The surface this antibody Fv covers is a mostly helical stretch and an adjoining loop on a DUF768 domain-containing protein from an unclassified Hyphomicrobium. All structures and binding outcomes here come from computer prediction, not measurement.

Target: MSTRTTKFLTDWLRWHVVGRVASAEDIPALAAKCLHDAWSEGISRYDLEGAVGSLEDCIREGLLQVKK

Starting design: VH: QVQLVQSGAEVKKPGASVKVSCKASGYTFTDYFMHWVRQAPGQGLEWMGETGPDEDYTTYNEKFKGKATMTRDTSTSTAYMELSSLRSEDTAVYYCTISRLGSTSFEYWGQGTLVTVSS VL: DIVMTQTPLSLSVTPGQPASISCRSSQSLVSSSGNTYLEWYLQKPGQSPKLLIYKASNRASGVPDRFSGSGSGTDFTLKISRVEAEDVGVYYCFQTKQLPLTFGQGTKLEIK

The two are predicted to dock like this:
């Protein structure tokens, strides 16, 4: 598991998901944006899902933490 | 090496559909996002959308949602873009292009496919 | 959407003279990783677009060193130190920082 991938995803979630007004209906669009941004940095979907499993579930969990 | 060959020009009537193909060779499809770019006659370039190496994630420019459907067949290394409910404003050259992992740049472009919509 | 504005929209240059094209984005093109996602393309008459510059200032493979890109944040410049006849075409800036990806309007370069 790449520390670069984990750092990317942690930073991405903090910037785009945590503390944002977003809903579960936004999850597919957030995932697509995450994949685009990751690809730009040399991180494939395979790398992301190797780190966290389901990218959409990962984003969903991040959104729920904000609502607490 | 990497080549993108698009299907030939099409002439369609308003209300019809058209499906443009883009066949990749040089064969590294899992390392590339596929993009479609439109250019109306005498006009600039417009990004229409992108599809990742697998089919699960396609992002459309909002302007083209409902108009364009982007698909691909990984077994033949061929991408497709279908335009529905054609109108005269859809007359344009449509390009396919790709971006590799770690890049956002469009290094390889198809030759373009002219779609003409006229009554 | 990030709006990309090019100036001038048309440019007529004597061979051997410099040319400069400006591109302004409505939002910063710098990502959280520090990369600047701004590219320049040339579309020669009758051809597909060709990449010239990526990440604001890096020349693509095979691009002559008379082409250079500069700028940061929201203001970017493409310079051609000595224009040649083969440089005729339309130049586009392009942002890849944020979906939807967006091109500038284009700058047509002609030879006097």
């Amino acid at each position: 598991m790449s520390t670069r991938t984990t750092k990317f995803l942690t930073d991405w979630l903090r910037w785009h998901v945590v503390g944002r007004v977003a809903s579960a209906e936004d999850i597919p669009a957030l995932a697509a944006k995450c994949l685009h941004d990751a690809w730009s940095e040399g991180i494939s979907r395979y790398d992301l899902e190797g780190a966290v499993g389901s990218l959409e579930d990962c984003i969903r969990e991040g959104l729920l933490q904000v609502k607490k | 090496q990497v080549q993108l060959v698009q299907s030939g020009a099409e002439v369609k009537k308003p209300g019809a559909s058209v499906k443009v193909s883009c066949k990749a060779s040089g064969y590294t499809f899992t390392d590339y996002f596929m993009h479609w770019v439109r250019q109306a006659p005498g006009q600039g370039l417009e990004w229409m959308g992108e599809t990742g190496p697998d089919e699960d994630y396609t992002t459309y420019n909002e302007k083209f949602k409902g108009k364009a459907t982007m698909t691909r067949d990984t077994s033949t290394s061929t991408a497709y873009m279908e335009l529905s409910s054609l109108r005269s404003e859809d007359t344009a050259v449509y390009y396919c292009t790709i971006s590799r992992l770690g890049s956002t740049s469009f290094e390889y472009w198809g030759q373009g496919t002219l779609v003409t919509v006229s009554s | 959407d990030i709006v990309m504005t090019q100036t001038p929209l048309s440019l007529s240059v004597t061979p051997g003279q410099p040319a400069s094209i400006s591109c302004r984005s409505s939002q910063s093109l710098v990502s959280s990783s520090g990369n600047t996602y701004l590219e320049w393309y040339l579309q020669k008459p009758g051809q597909s677009p060709k990449l010239l510059i990526y990440k604001a200032s890096n020349r693509a493979s095979g691009v002559p060193d008379r082409f250079s890109g500069s700028g940061s944040g929201t203001d970017f410049t493409l310079k051609i130190s000595r224009v040649e006849a083969e440089d005729v075409g339309v130049y586009y800036c392009f942002q890849t920082k944020q979906l939807p990806l967006t091109f500038g309007q284009g700058t047509k370069l002609e030879i006097k």

Numbering runs sequentially along each chain. At the outset, the heavy chain surrounds the target's Trp39 and reaches its Arg45, the light chain hydrogen-bonds to the target's Glu41, and both meet its His36. Each variant is compared with the working design, the best so far.

Problem: Could heavy-chain D54E give the binder a tighter predicted hold on the target?

Solution: No, the modelled hold stays similar. Asp54 forms a salt bridge with the target's Arg45, whereas the longer glutamate finds no steady partner. That bridge appears dispensable.

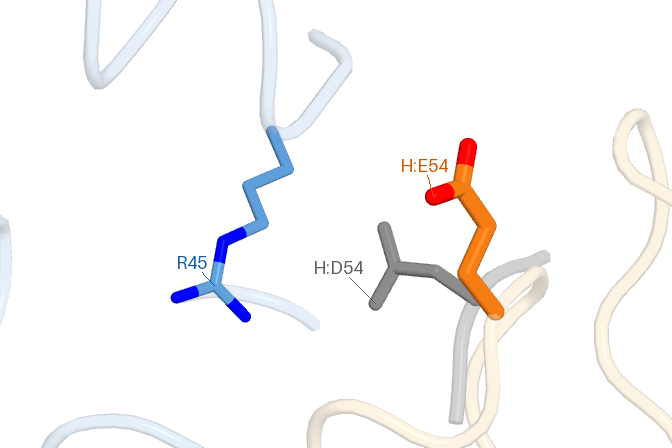
Heavy-chain D54E beside the target's Arg45, with the old side chain grey, the new one orange and target residues blue. Here and below, any dashes link polar atoms that lie close in one sampled model; only those that persist from model to model count as bonds in the text.

Problem: Does heavy-chain Y32L favour predicted binding or disfavour it?

Solution: Neither, it seems. Tyrosine only grazes the target's Trp39, and leucine does likewise, so the ring probably contributes little.

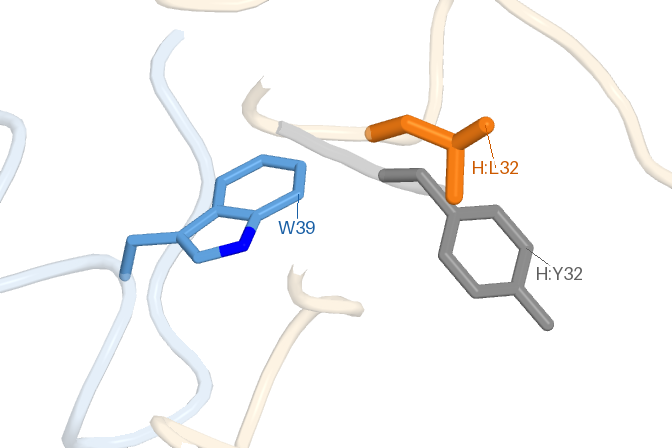
Heavy-chain Y32L with the target's Trp39.

Problem: Explain whether the heavy-chain Y32F variant gains or loses predicted affinity.

Solution: Neither; computed affinity is roughly conserved. Phenylalanine keeps the faint contact with the target's Trp39, suggesting that the hydroxyl is also unnecessary.

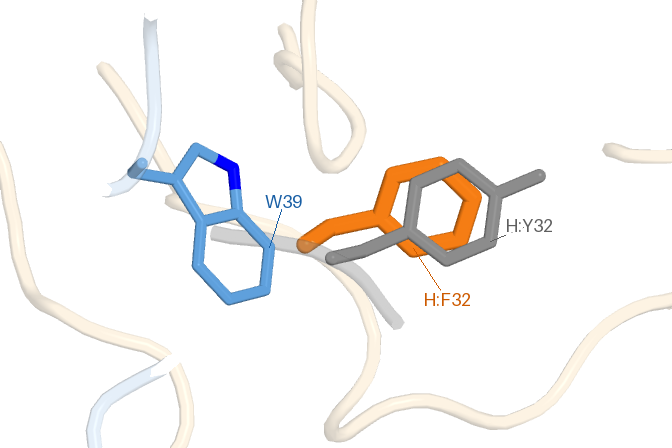
Heavy-chain Y32F with the target's Trp39.

Problem: Could heavy-chain S103M tighten the modelled hold?

Solution: No, the predicted hold is far looser. Ser103 merely brushes the target's Trp39 and Ser40, yet with methionine the complex cannot be modelled reliably. Such slight contacts do not explain the loss.

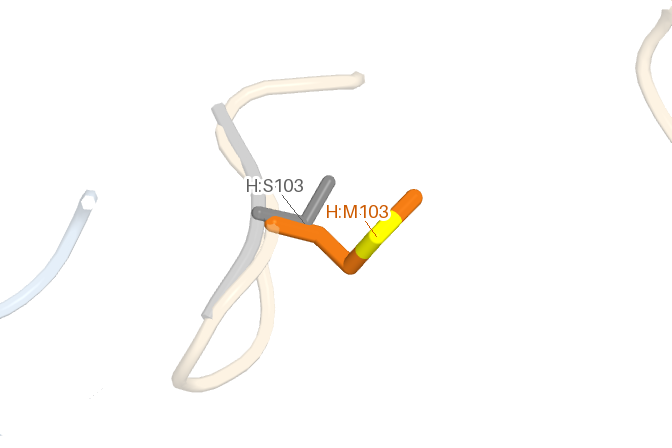
Heavy-chain S103M, with no target residue close enough to draw.

Problem: Does heavy-chain R100H help or hinder predicted binding?

Solution: It hinders it greatly. Arg100 makes a backbone hydrogen bond to the target's Trp39, and the variant has no dependable placement. Histidine offers the same backbone atoms, so the arginine side chain may support the loop's shape.

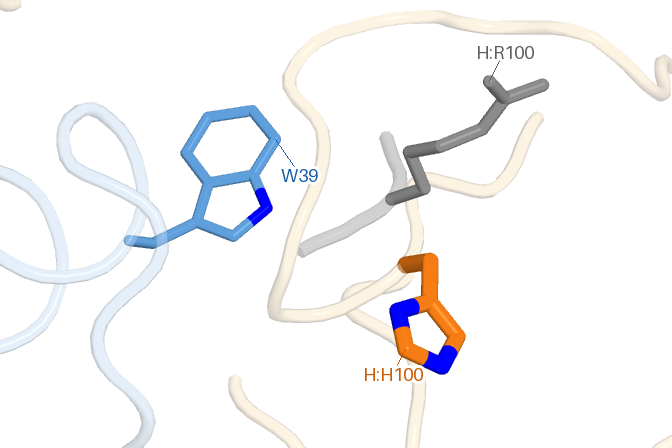
Heavy-chain R100H with the target's Trp39.

Problem: Explain whether heavy-chain D56E raises or lowers computed affinity.

Solution: Neither; predicted affinity barely changes. Lengthening Asp56 forfeits its salt bridge to the target's Arg45, and heavy-chain Glu50 stops packing on the target's His36. Neither contact seems essential.

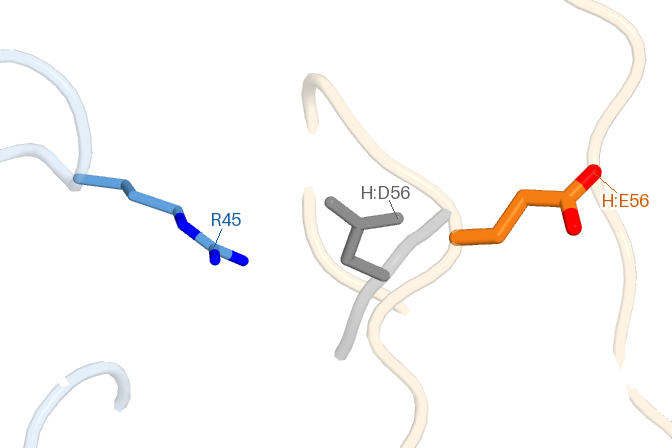
Heavy-chain D56E with the target's Arg45.

Problem: Could light-chain L99D give a firmer predicted grip?

Solution: No, the modelled grip is much weaker. Leu99 rests against the target's His36, while aspartate leaves the binder's position uncertain. A short, charged group probably cannot replace that nonpolar cover.

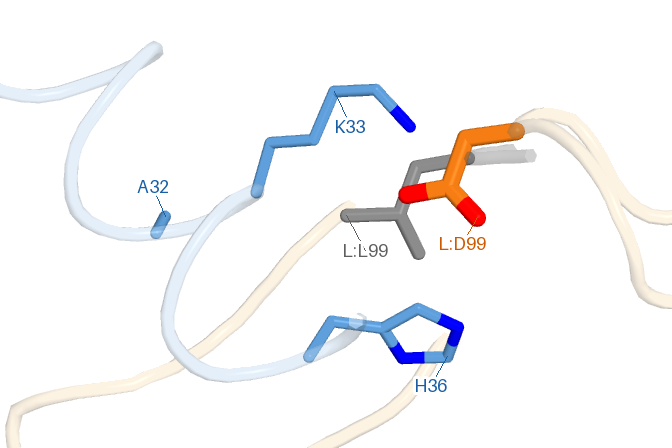
Light-chain L99D with the target's Ala32, Lys33 and His36.

Problem: Does heavy-chain L101W favour or disfavour modelled binding?

Solution: It strongly disfavours it. Leu101 nestles against the target's Trp39, Gly42, Ile43 and Ser44, where helix meets loop. Tryptophan yields no trustworthy complex, perhaps because its rigid rings are too bulky here.

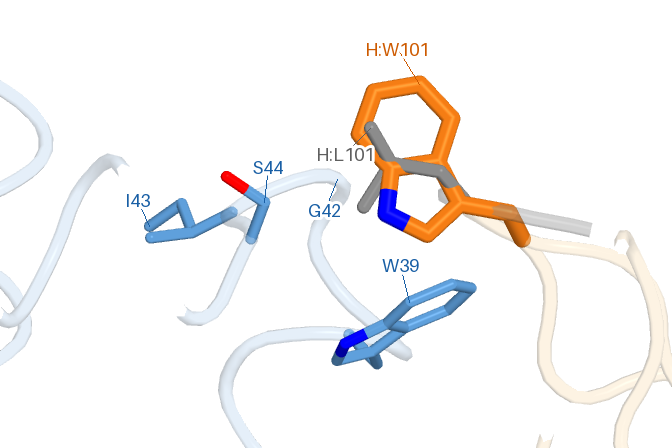
Heavy-chain L101W with the target's Trp39, Gly42, Ile43 and Ser44.

Problem: Explain whether the heavy-chain T30D variant gains or loses predicted affinity.

Solution: Neither; computed affinity is about level. Thr30 skims the target's Trp39, and aspartate makes no lasting contact. There is apparently little to lose at this edge.

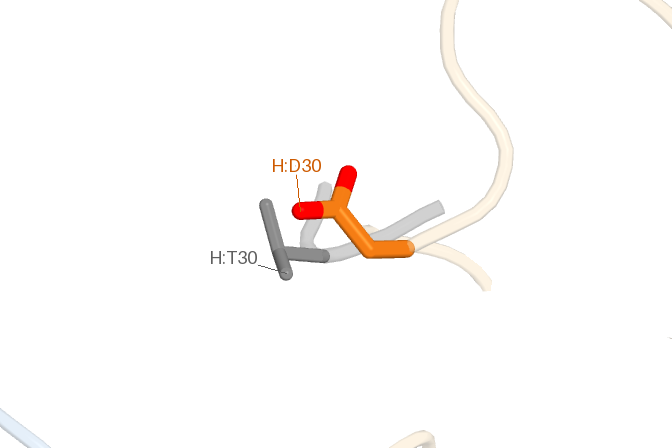
Heavy-chain T30D, with no target residue near enough to show.

Problem: Could light-chain S31D strengthen the predicted hold?

Solution: No, the modelled hold is far looser. Ser31 lies just within reach of the target's Glu41, and the variant finds no convincing position. Repulsion between two carboxylates is a plausible cause.

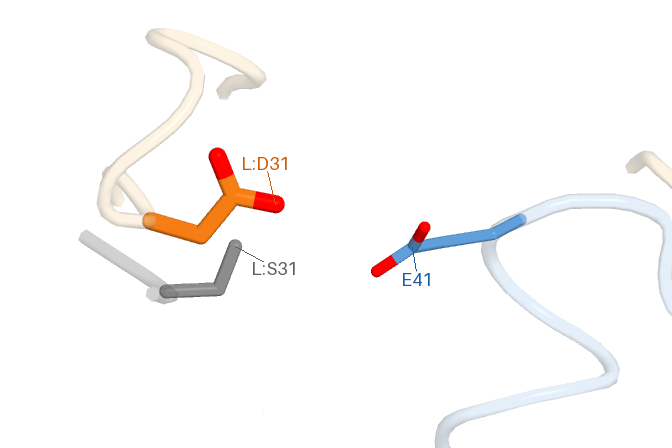
Light-chain S31D with the target's Glu41.

Problem: Does light-chain S32F favour predicted binding or disfavour it?

Solution: It favours it. Serine has no steady partner, but phenylalanine packs against the target's Phe8, Asp11, Trp12, Trp15 and His16. Burying a ring on this largely aromatic helical patch likely explains the gain. S32F enters the working design.

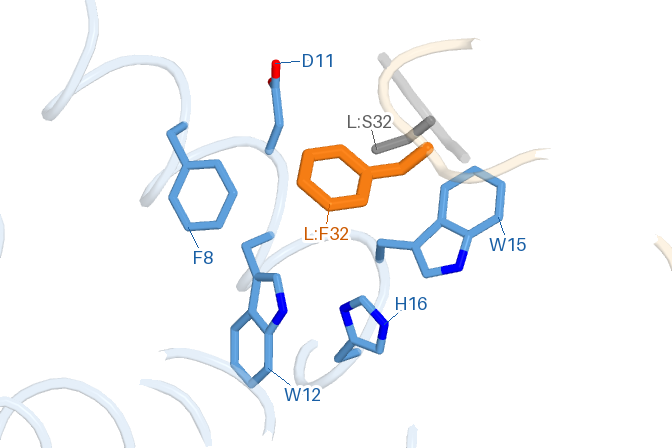
Light-chain S32F with the target's Phe8, Asp11, Trp12, Trp15 and His16.

Problem: Explain whether heavy-chain Y57K adds to or subtracts from computed affinity.

Solution: It loses much predicted affinity. Tyr57 lies across the target's Ala31, Ala32, Leu35 and Arg45 and hydrogen-bonds to the target's Glu56. Lysine gives no reliable arrangement, probably because it lacks the broad ring and hydroxyl.

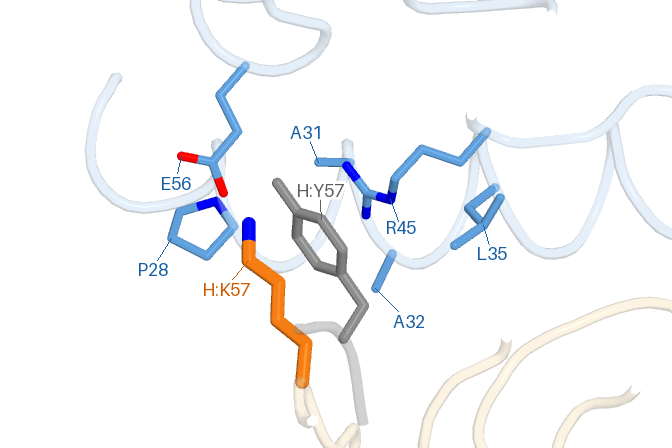
Heavy-chain Y57K with the target's Ala31, Ala32, Leu35, Arg45 and Glu56.

Problem: Could light-chain S33G give the binder a tighter modelled hold?

Solution: No, a far looser one is predicted. Ser33 hydrogen-bonds to the target's Glu41, and with glycine the complex becomes uncertain. Losing a side-chain donor, or making the loop more flexible, could be responsible.

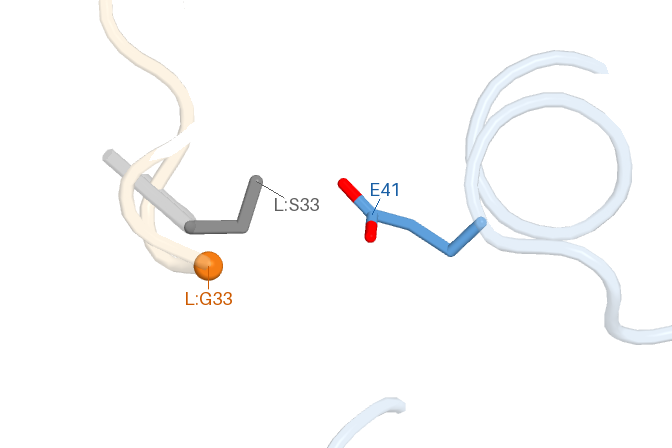
Light-chain S33G with the target's Glu41.

Problem: Does heavy-chain Y57G work for or against predicted binding?

Solution: Heavily against it. Glycine removes the ring that covers the target's Ala31, Ala32, Leu35 and Arg45, and no credible complex emerges. Together with lysine, this suggests that the site needs tyrosine's flat packing surface, and perhaps its hydroxyl.

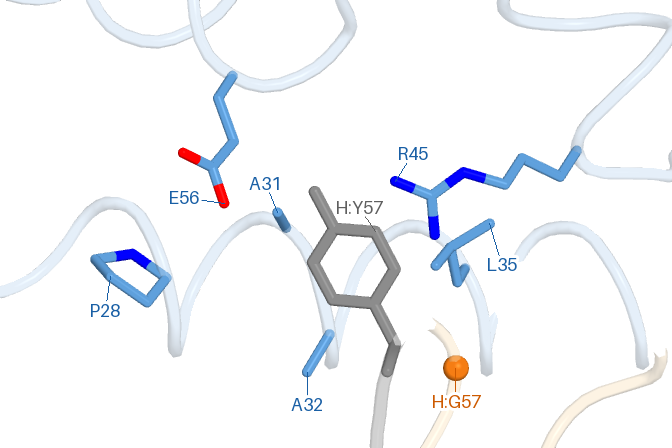
Heavy-chain Y57G with the target's Ala31, Ala32, Leu35, Arg45 and Glu56.

Problem: Explain whether the heavy-chain F33Q variant gains or loses predicted affinity.

Solution: It gains computed affinity. Glutamine packs on the target's Trp39, as phenylalanine does, but the surroundings shift. Heavy-chain Glu55 gains a salt bridge to the target's Arg45, while heavy-chain Asp56 loses its bridge and packing there. Light-chain Leu99 reaches the target's Ala32, and heavy-chain Glu50 loses its hydrogen bond to the target's His36. The slimmer side chain may let the interface settle differently, though no single contact explains the gain. F33Q joins S32F in the working design.

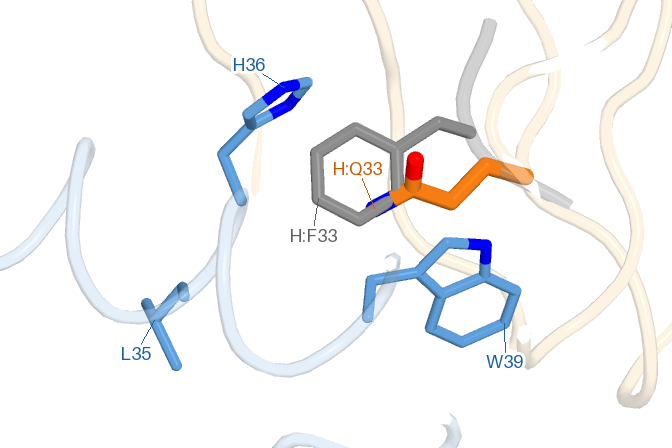
Heavy-chain F33Q with the target's Leu35, His36 and Trp39.

Problem: Could heavy-chain S103E tighten the predicted hold?

Solution: No, the modelled hold stays similar. Glutamate, like serine, only brushes the target's Trp39 and Ser40. Size alone therefore seems unlikely to explain methionine's result, although the working design has since changed.

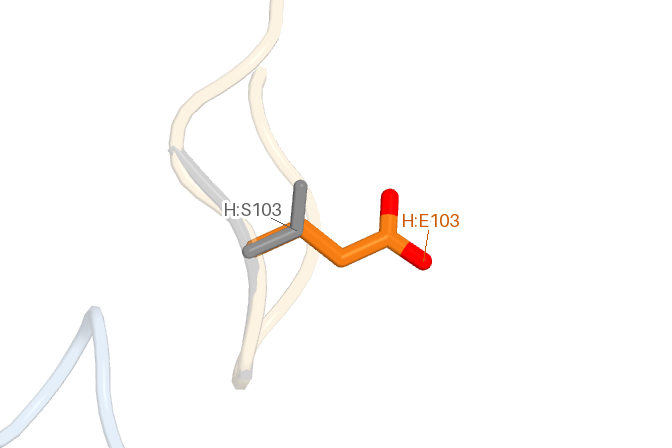
Heavy-chain S103E, with no target residue close enough to appear.

Problem: Does light-chain S33R favour or disfavour computed binding?

Solution: It favours it. Serine offers a hydrogen bond to the target's Glu41, while arginine packs against that residue and forms salt bridges with both it and the target's Asp11. A long, positive side chain appears well suited to spanning these acids. S33R is carried into the working design.

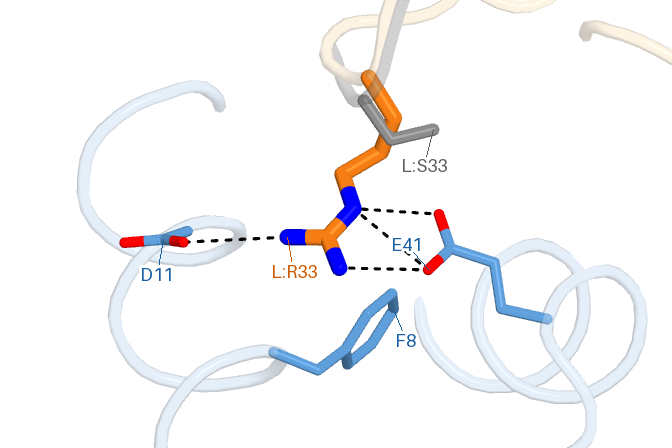
Light-chain S33R with the target's Phe8, Asp11 and Glu41.

The best design overall combines heavy-chain F33Q with light-chain S32F and S33R. It is predicted to bind far better than the starting design, with moderate confidence in the modelled interface.

Final design: VH: QVQLVQSGAEVKKPGASVKVSCKASGYTFTDYQMHWVRQAPGQGLEWMGETGPDEDYTTYNEKFKGKATMTRDTSTSTAYMELSSLRSEDTAVYYCTISRLGSTSFEYWGQGTLVTVSS VL: DIVMTQTPLSLSVTPGQPASISCRSSQSLVSFRGNTYLEWYLQKPGQSPKLLIYKASNRASGVPDRFSGSGSGTDFTLKISRVEAEDVGVYYCFQTKQLPLTFGQGTKLEIK

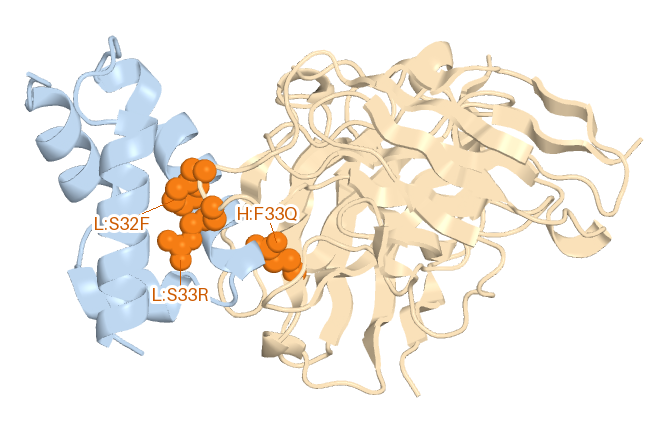
The final complex, with the target pale blue, the binder pale orange and the changed side chains as orange spheres.

What does this target want from a binder? Around its Trp39, the predictions favour leucine at heavy-chain 101, glutamine over phenylalanine at heavy-chain 33, and the backbone hydrogen bonds of heavy-chain Arg100 and Gly102. They favour tyrosine at heavy-chain 57 over the target's Leu35 and Arg45, and nonpolar light-chain Leu99 against its Ala32 and His36. The target's aromatic patch suits a ring at light-chain 32, and its Asp11 and Glu41 suit arginine at light-chain 33.

Heavy-chain 30 and 32 tolerate the substitutions tried, and individual salt bridges to the target's Arg45 seem expendable. The predictions argue against aspartate at light-chain 31 or 99, glycine at light-chain 33, and lysine or glycine at heavy-chain 57. In the heavy-chain loop that meets the target's Trp39, they disfavour histidine at 100, tryptophan at 101 and methionine at 103.